Target, OTU domain-containing protein 3 from Bilateria (possibly a single domain): MARRKSSEKCNQQQKPSTLKQKNKANSDDENFTCFKDQLKAMGLTLREIQGDGNCLFRALNDQLEGHTRNHLKYRFETVQYMKEHRSDFEPFVEDDIPFDQHLHNLGQPGTYAGNDAIVAFAKLHELVIVIHQLNTPLWQVKGTDKPNATELHLSYHNGDHYNSVRKIGDNTQGPASIRLAVSQHEV

Starting design, a 66-residue minibinder: MKRKRRKEEEEFIQKMIKAYQKYKRLYGASDEELEEFFRSRAPFFLSEEDLELLEKNIDKIIKLVK

Modelled complex:
Amino acid sequence: MARRKSSEKCNQQQKPSTLKQKNKANSDDENFTCFKDQLKAMGLTLREIQGDGNCLFRALNDQLEGHTRNHLKYRFETVQYMKEHRSDFEPFVEDDIPFDQHLHNLGQPGTYAGNDAIVAFAKLHELVIVIHQLNTPLWQVKGTDKPNATELHLSYHNGDHYNSVRKIGDNTQGPASIRLAVSQHEV
Amino acid sequence: MKRKRRKEEEEFIQKMIKAYQKYKRLYGASDEELEEFFRSRAPFFLSEEDLELLEKNIDKIIKLVK
């Protein structure tokens, strides 16, 4: 069955219209392929991370060490950093629940982590986290102003998932060690 | 077209004001902490596009919250 949008023959004439939920999955597959092509144009590729609520910390773990076995340690130390620097984070987190509850939830394995955790991790480790998104300019979270700081490269998918970004051909079990020429020169 | 971009910019300004008002409410803030908040702390949470909006509007935002 064709997945192209321009095909009016795309199953409307011959199939029941009871499969509404599958359309989102097909759109995600097309976006995933386009995202990989975008990265490939930069000499980069994805190392896919498990689709559980730990994906941010698993991806950061892979960037630093080439595996995901220490992701809970990274979650815990990130939460501890936010506790110790509360006034730096609390104003920028949503007001729907108390900040202590937010941190408690974030400390639980499997809880989805967002931008506050990314900022905290970057500051804690004094590095730059570079977020790739489909058809979106790079977002750099500069946890330090030191020149030539280590860069960690993540891809953000569909508003809810992170993967690790690697150089094409990098099959190593070590640090990703990516450095973009643009990030070295602020021109 | 320009009205939509102006709306997005105004929404950003209000978001930054709201964040500072929350900080002031929780921690009490001096004029020195006001400058630090917008020049040193807030930028860590902003995309490149939002950083440009902050740089463009930072003096206005600081005036509005003083």

The site centred on a helical stretch of the target from Arg86 to Phe92, where acidic Asp88 and Glu90 lay beside nonpolar Phe89, Pro91 and Phe92. It extended to the following loop through Asp95, to helical Asp116, Val119 and Lys123, and to a loop and strand spanning Pro137 to Lys142. The binder met this surface mainly with its first two helices.

All structures and binding effects here were computed by a model, not measured. Each trial was built on and compared with the baseline, the best design up to that point.

## Trial 1: binder position 23

The Tyr23→Lys change was predicted to hurt binding. Tyr23, in the first helix, had rested against target Pro91, and the variant could not be placed reliably on the target. Aromatic rings pack well on proline, so a flexible, charged lysine may have been a poor replacement in this design.

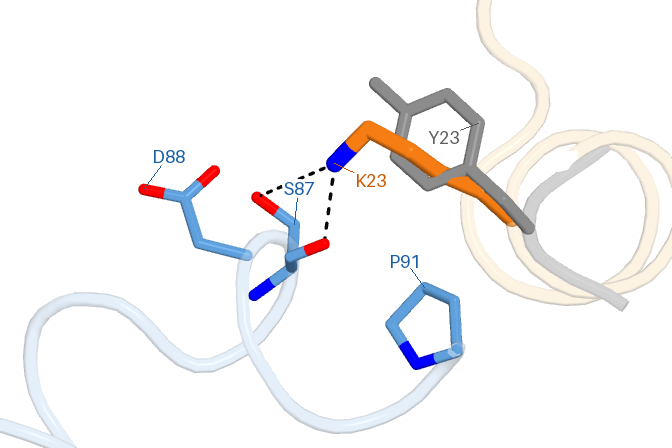
Tyr23→Lys near target Ser87, Asp88 and Pro91, with the old side chain gray, the new one orange and target residues blue. These views use one predicted model apiece and draw its polar contacts as dashes; the text counts only contacts that most of the models share.

## Trial 2: binder positions 27 and 44

The binder with Tyr27→His/Phe44→His was expected to bind about as avidly as the baseline. In the first helix, His27 kept the packing on target Ser87 but hydrogen-bonded to that serine, whereas Tyr27 had bonded to Glu90. In the second helix, His44 lay against target Lys123, whereas Phe44 had touched Lys142. The binder shifted, apparently exchanging contacts for others of similar value, and the starting design remained the baseline.

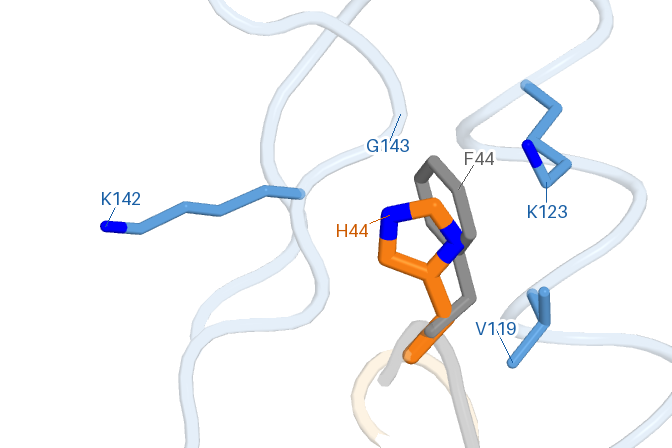
Phe44→His with target Val119, Lys123 and Lys142.

## Trial 3: binder position 37

Given Phe37→Tyr, the binder was predicted to bind much as before. Phe37, in the second helix, had packed against target Pro91 and Phe92. In a shifted pose, tyrosine kept Phe92, left Pro91 and hydrogen-bonded to the backbone of target Ser87. The new bond may simply have offset the lost packing, and the substitution was not kept.

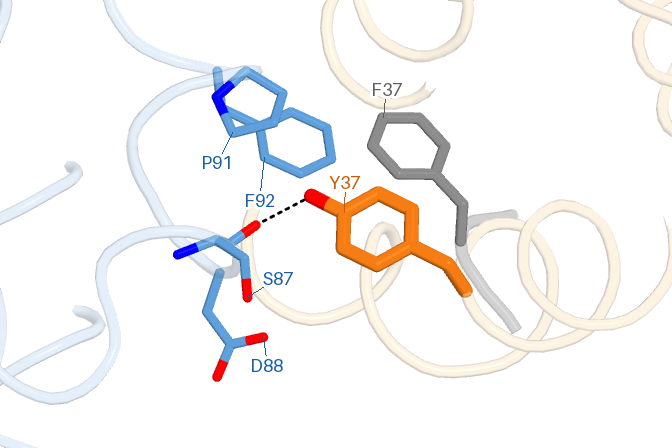
Phe37→Tyr with target Ser87, Pro91 and Phe92.

## Trial 4: binder positions 44 and 46

The Phe44→Leu/Leu46→Tyr change was modelled as roughly neutral for binding. Leu44 met target Val119 in place of Lys142. In the loop after the second helix, Leu46 had only grazed target Trp139, while Tyr46 settled on Phe92. As the binder moved, its Phe38 and Arg41 also reached target Phe92, but Ala19 and Ala42 left it, and Tyr27 lost its hydrogen bond to target Glu90. The baseline stayed unchanged.

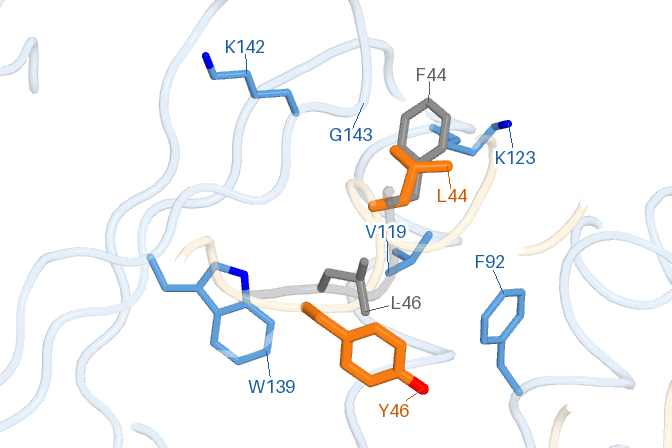
Phe44→Leu/Leu46→Tyr with target Phe92, Val119, Trp139 and Lys142.

## Trial 5: binder positions 22 and 41

The binder with Lys22→Gln/Arg41→His was expected to bind less avidly than the baseline. Lys22, in the first helix, had formed a salt bridge with target Asp95 and hydrogen bonds to the backbone of Glu90 and Val93. Arg41, in the second, had paired with target Asp88. The variant had no dependable pose. Removing positive charges opposite acidic residues was a plausible cause, though the cost could not be divided between the substitutions.

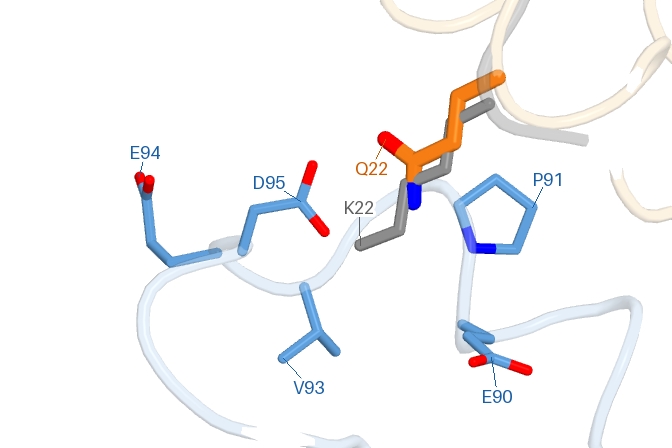
Lys22→Gln near target Glu90, Val93 and Asp95, with the variant laid onto the earlier design's pose.

## Trial 6: binder position 42

With Ala42→Ile, the binder was predicted to bind about the same. Ala42, in the second helix, had touched target Phe92. Isoleucine offered more nonpolar surface, but its placement was uncertain, so the contacts could not explain the result. Alanine stayed.

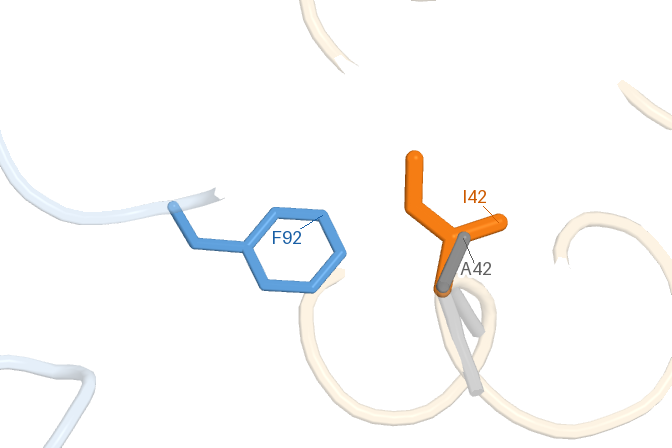
Ala42→Ile beside target Phe92.

## Trial 7: binder positions 22 and 37

The Lys22→Trp/Phe37→Tyr change was predicted to weaken binding, and no trustworthy pose emerged. Because Phe37→Tyr alone had been neutral on this baseline, suspicion fell on Trp22. Its bulky, uncharged ring could not reproduce lysine's salt bridge with target Asp95 and was probably ill suited to the nearby backbone oxygens.

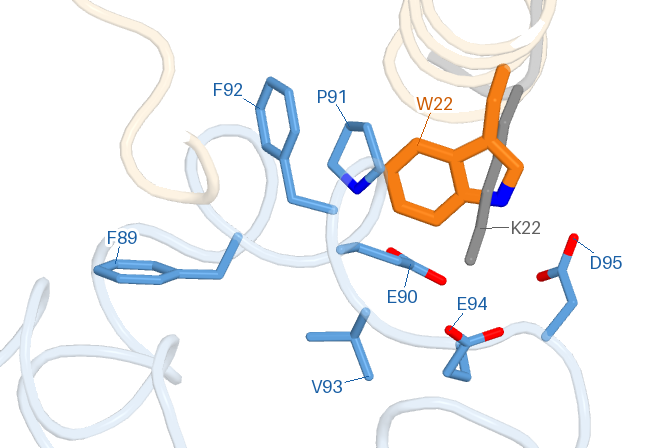
Lys22→Trp near target Glu90, Val93 and Asp95, with the variant laid onto the earlier design's pose.

## Trial 8: binder position 44

The binder with Phe44→Leu was expected to bind far more avidly than the baseline. Phenylalanine had lain against target Lys142, whereas leucine packed on Val119. The smaller, branched side chain probably fitted this nonpolar spot better. The same substitution had brought no gain in trial 4, suggesting that Leu46→Tyr had cancelled its benefit. The Leu44 design became the baseline.

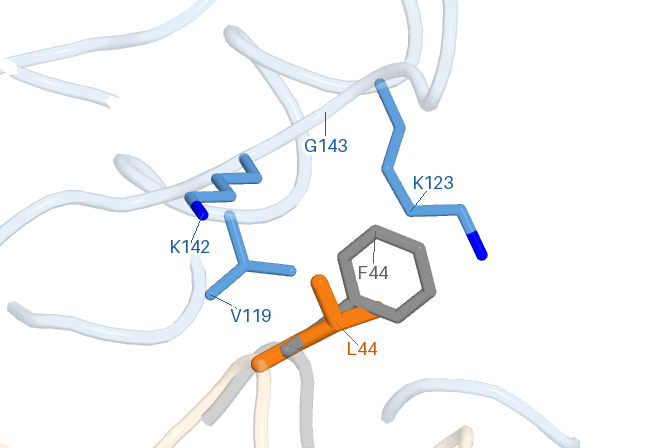
Phe44→Leu with target Val119, Lys123 and Lys142.

## Trial 9: binder position 27

Given Tyr27→Leu, the binder was predicted to bind much worse. Leucine still touched target Ser87 but could not hydrogen-bond to Glu90, and binder Lys22 also lost its packing on that glutamate. New contact between binder Ala19 and target Pro91 did not make up the difference. Since His27 had been tolerated in trial 2, albeit with another substitution, this position seemed to favor a ring able to hydrogen-bond.

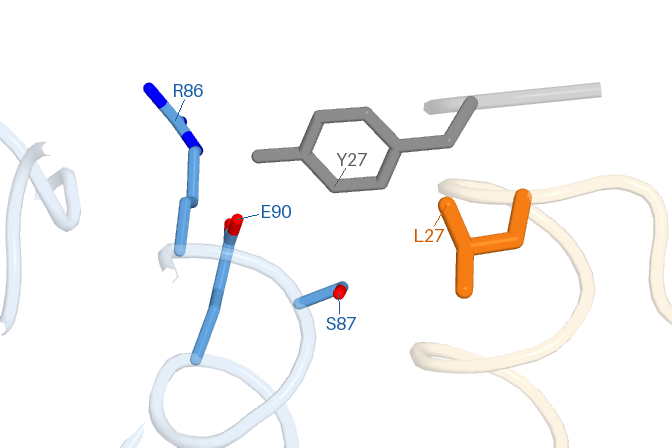
Tyr27→Leu with target Arg86, Ser87 and Glu90.

## Trial 10: binder positions 37 and 41

The Phe37→Tyr/Arg41→Phe change was modelled as very damaging to binding. It put a hydroxyl on the ring that had packed against target Pro91 and Phe92, and removed the charge that had paired with target Asp88. The pose was unresolved, and either substitution could have been responsible.

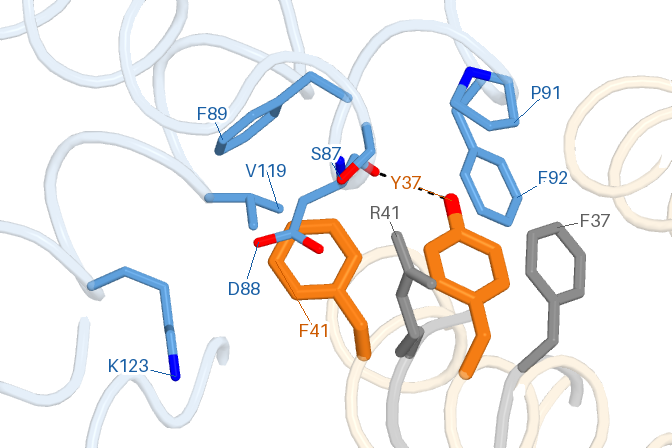
Phe37→Tyr/Arg41→Phe with target Asp88, Pro91 and Phe92.

## Trial 11: binder positions 38 and 41

The binder with Phe38→Leu/Arg41→Phe was expected to bind far less avidly than the baseline, again without a reliable pose. Phe38, in the second helix, had made no consistent contact with the target. Losing the salt bridge from Arg41 to target Asp88 was therefore the more direct explanation, though Leu38 might have disturbed the binder's own packing.

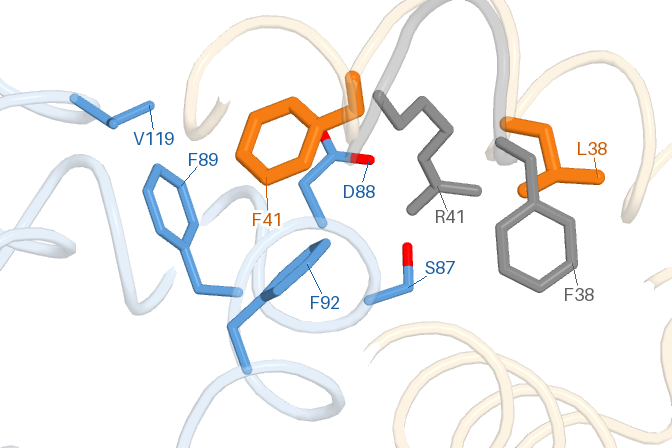
Phe38→Leu/Arg41→Phe with target Asp88, Phe89 and Phe92.

## Trial 12: binder position 37

With Phe37→Tyr alone, the binder was predicted to bind much worse, and its position on the target was uncertain. This substitution had been neutral in trial 3, where the binder shifted. Perhaps that shift was incompatible with the fit of Leu44, although no contacts were available to confirm it. Tolerance on one baseline did not transfer to the next.

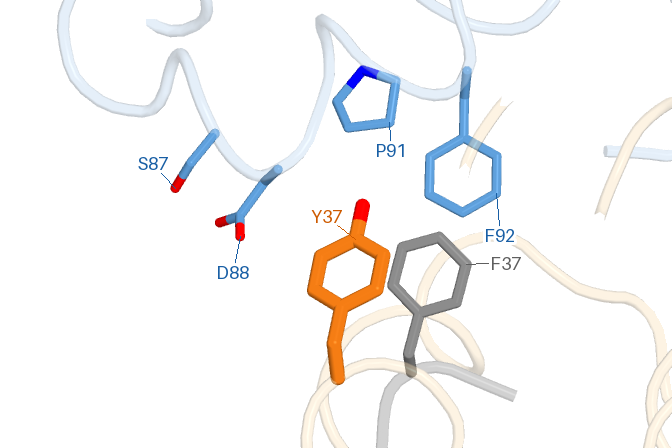
Phe37→Tyr near target Ser87, Asp88, Pro91 and Phe92.

## Trial 13: binder position 41

The Arg41→Phe change by itself was predicted to hurt binding severely, and it left no well-defined pose. It was thus sufficient to account for the large losses in trials 10 and 11. The likely reason was that target Asp88 now faced a nonpolar ring, with no replacement for its charged partner.

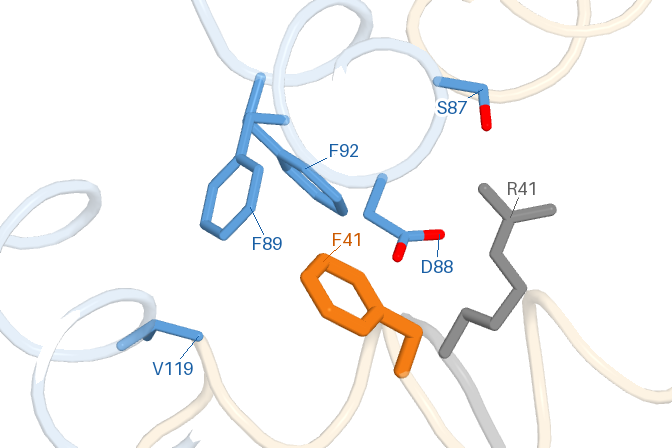
Arg41→Phe near target Asp88, Phe89, Phe92 and Val119.

## Trial 14: binder positions 19 and 47

The binder with Ala19→Ile/Ser47→Asn was expected to bind more avidly than the baseline. In the first helix, Ala19 had touched target Phe92, and the larger isoleucine covered Pro91 as well. Loop residue 47 only brushed target Trp139, before and after. Elsewhere, binder Tyr27 reached target Arg86, while Phe37 left Pro91. Added nonpolar packing by Ile19 was a plausible explanation, but neither substitution was tested alone. Both were carried into the new baseline.

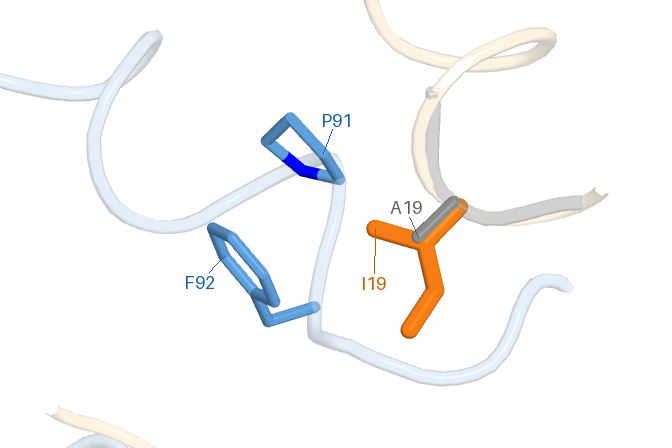
Ala19→Ile with target Pro91 and Phe92, with the old binder laid onto the new pose.

## Trial 15: binder positions 23 and 41

Given Tyr23→Lys/Arg41→Phe, the binder was predicted to bind about as well as the baseline. In a shifted pose, Lys23 kept contact with target Pro91, hydrogen-bonded to the backbone of Ser87 and took over the salt bridge to Asp88. Phe41 packed against target Asp88, Phe89, Phe92 and Val119.

Each substitution had been unfavorable alone, so lysine may have compensated for the missing arginine. The baseline had also changed since those trials, however, which left this interpretation uncertain. The pair was not kept.

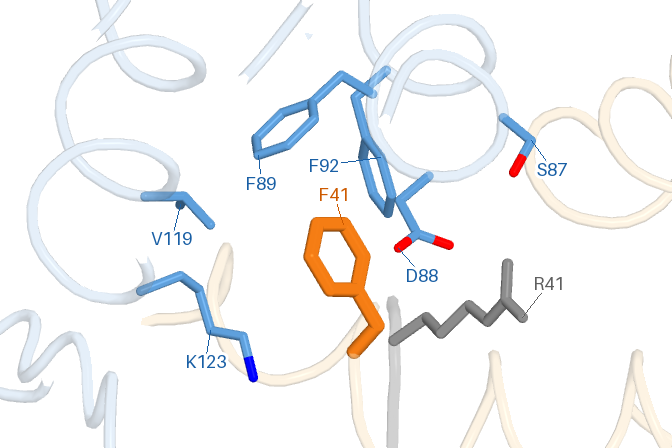
Arg41→Phe with target Asp88, Phe89, Phe92 and Val119.

## What the predictions favor

The best design carried Ala19→Ile/Phe44→Leu/Ser47→Asn. It had a confidently modelled interface and was predicted to bind far better than the starting design.

Final sequence: MKRKRRKEEEEFIQKMIKIYQKYKRLYGASDEELEEFFRSRAPLFLNEEDLELLEKNIDKIIKLVK

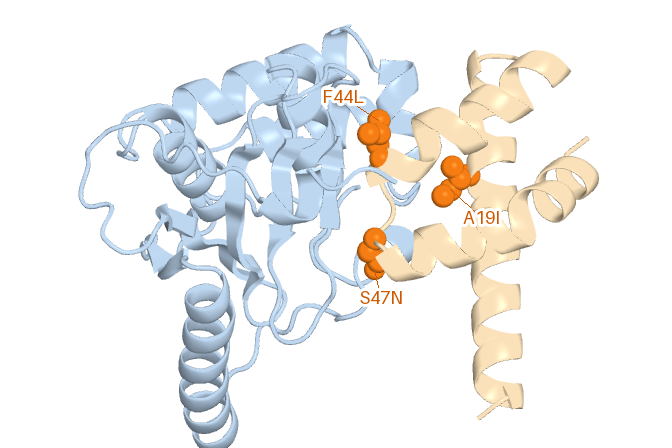
The final complex, with the target pale blue, the binder pale orange and side chains that differ from the start as orange spheres.

The predictions favored nonpolar cover for target Pro91 and Phe92, supplied by binder Ile19, Tyr23, Phe37 and Ala42. Binder Phe45, never varied, bridged target Phe89, Phe92, Asp116 and Val119. The clearest gain came from a branched aliphatic side chain at binder position 44, where leucine touched both Val119 and Lys142 of the target in the final model.

Around this core, the predictions favored partners for the target's acids: Lys22 for Asp95 and the nearby backbone, a hydrogen-bonding ring such as Tyr27 for Glu90, and a positive charge for Asp88, supplied by Arg41 or possibly Lys23. They argued against leaving those acids unpartnered, against aromatic or histidine replacements for Leu44, and against combining Leu44 with tyrosine at binder position 37 or 46.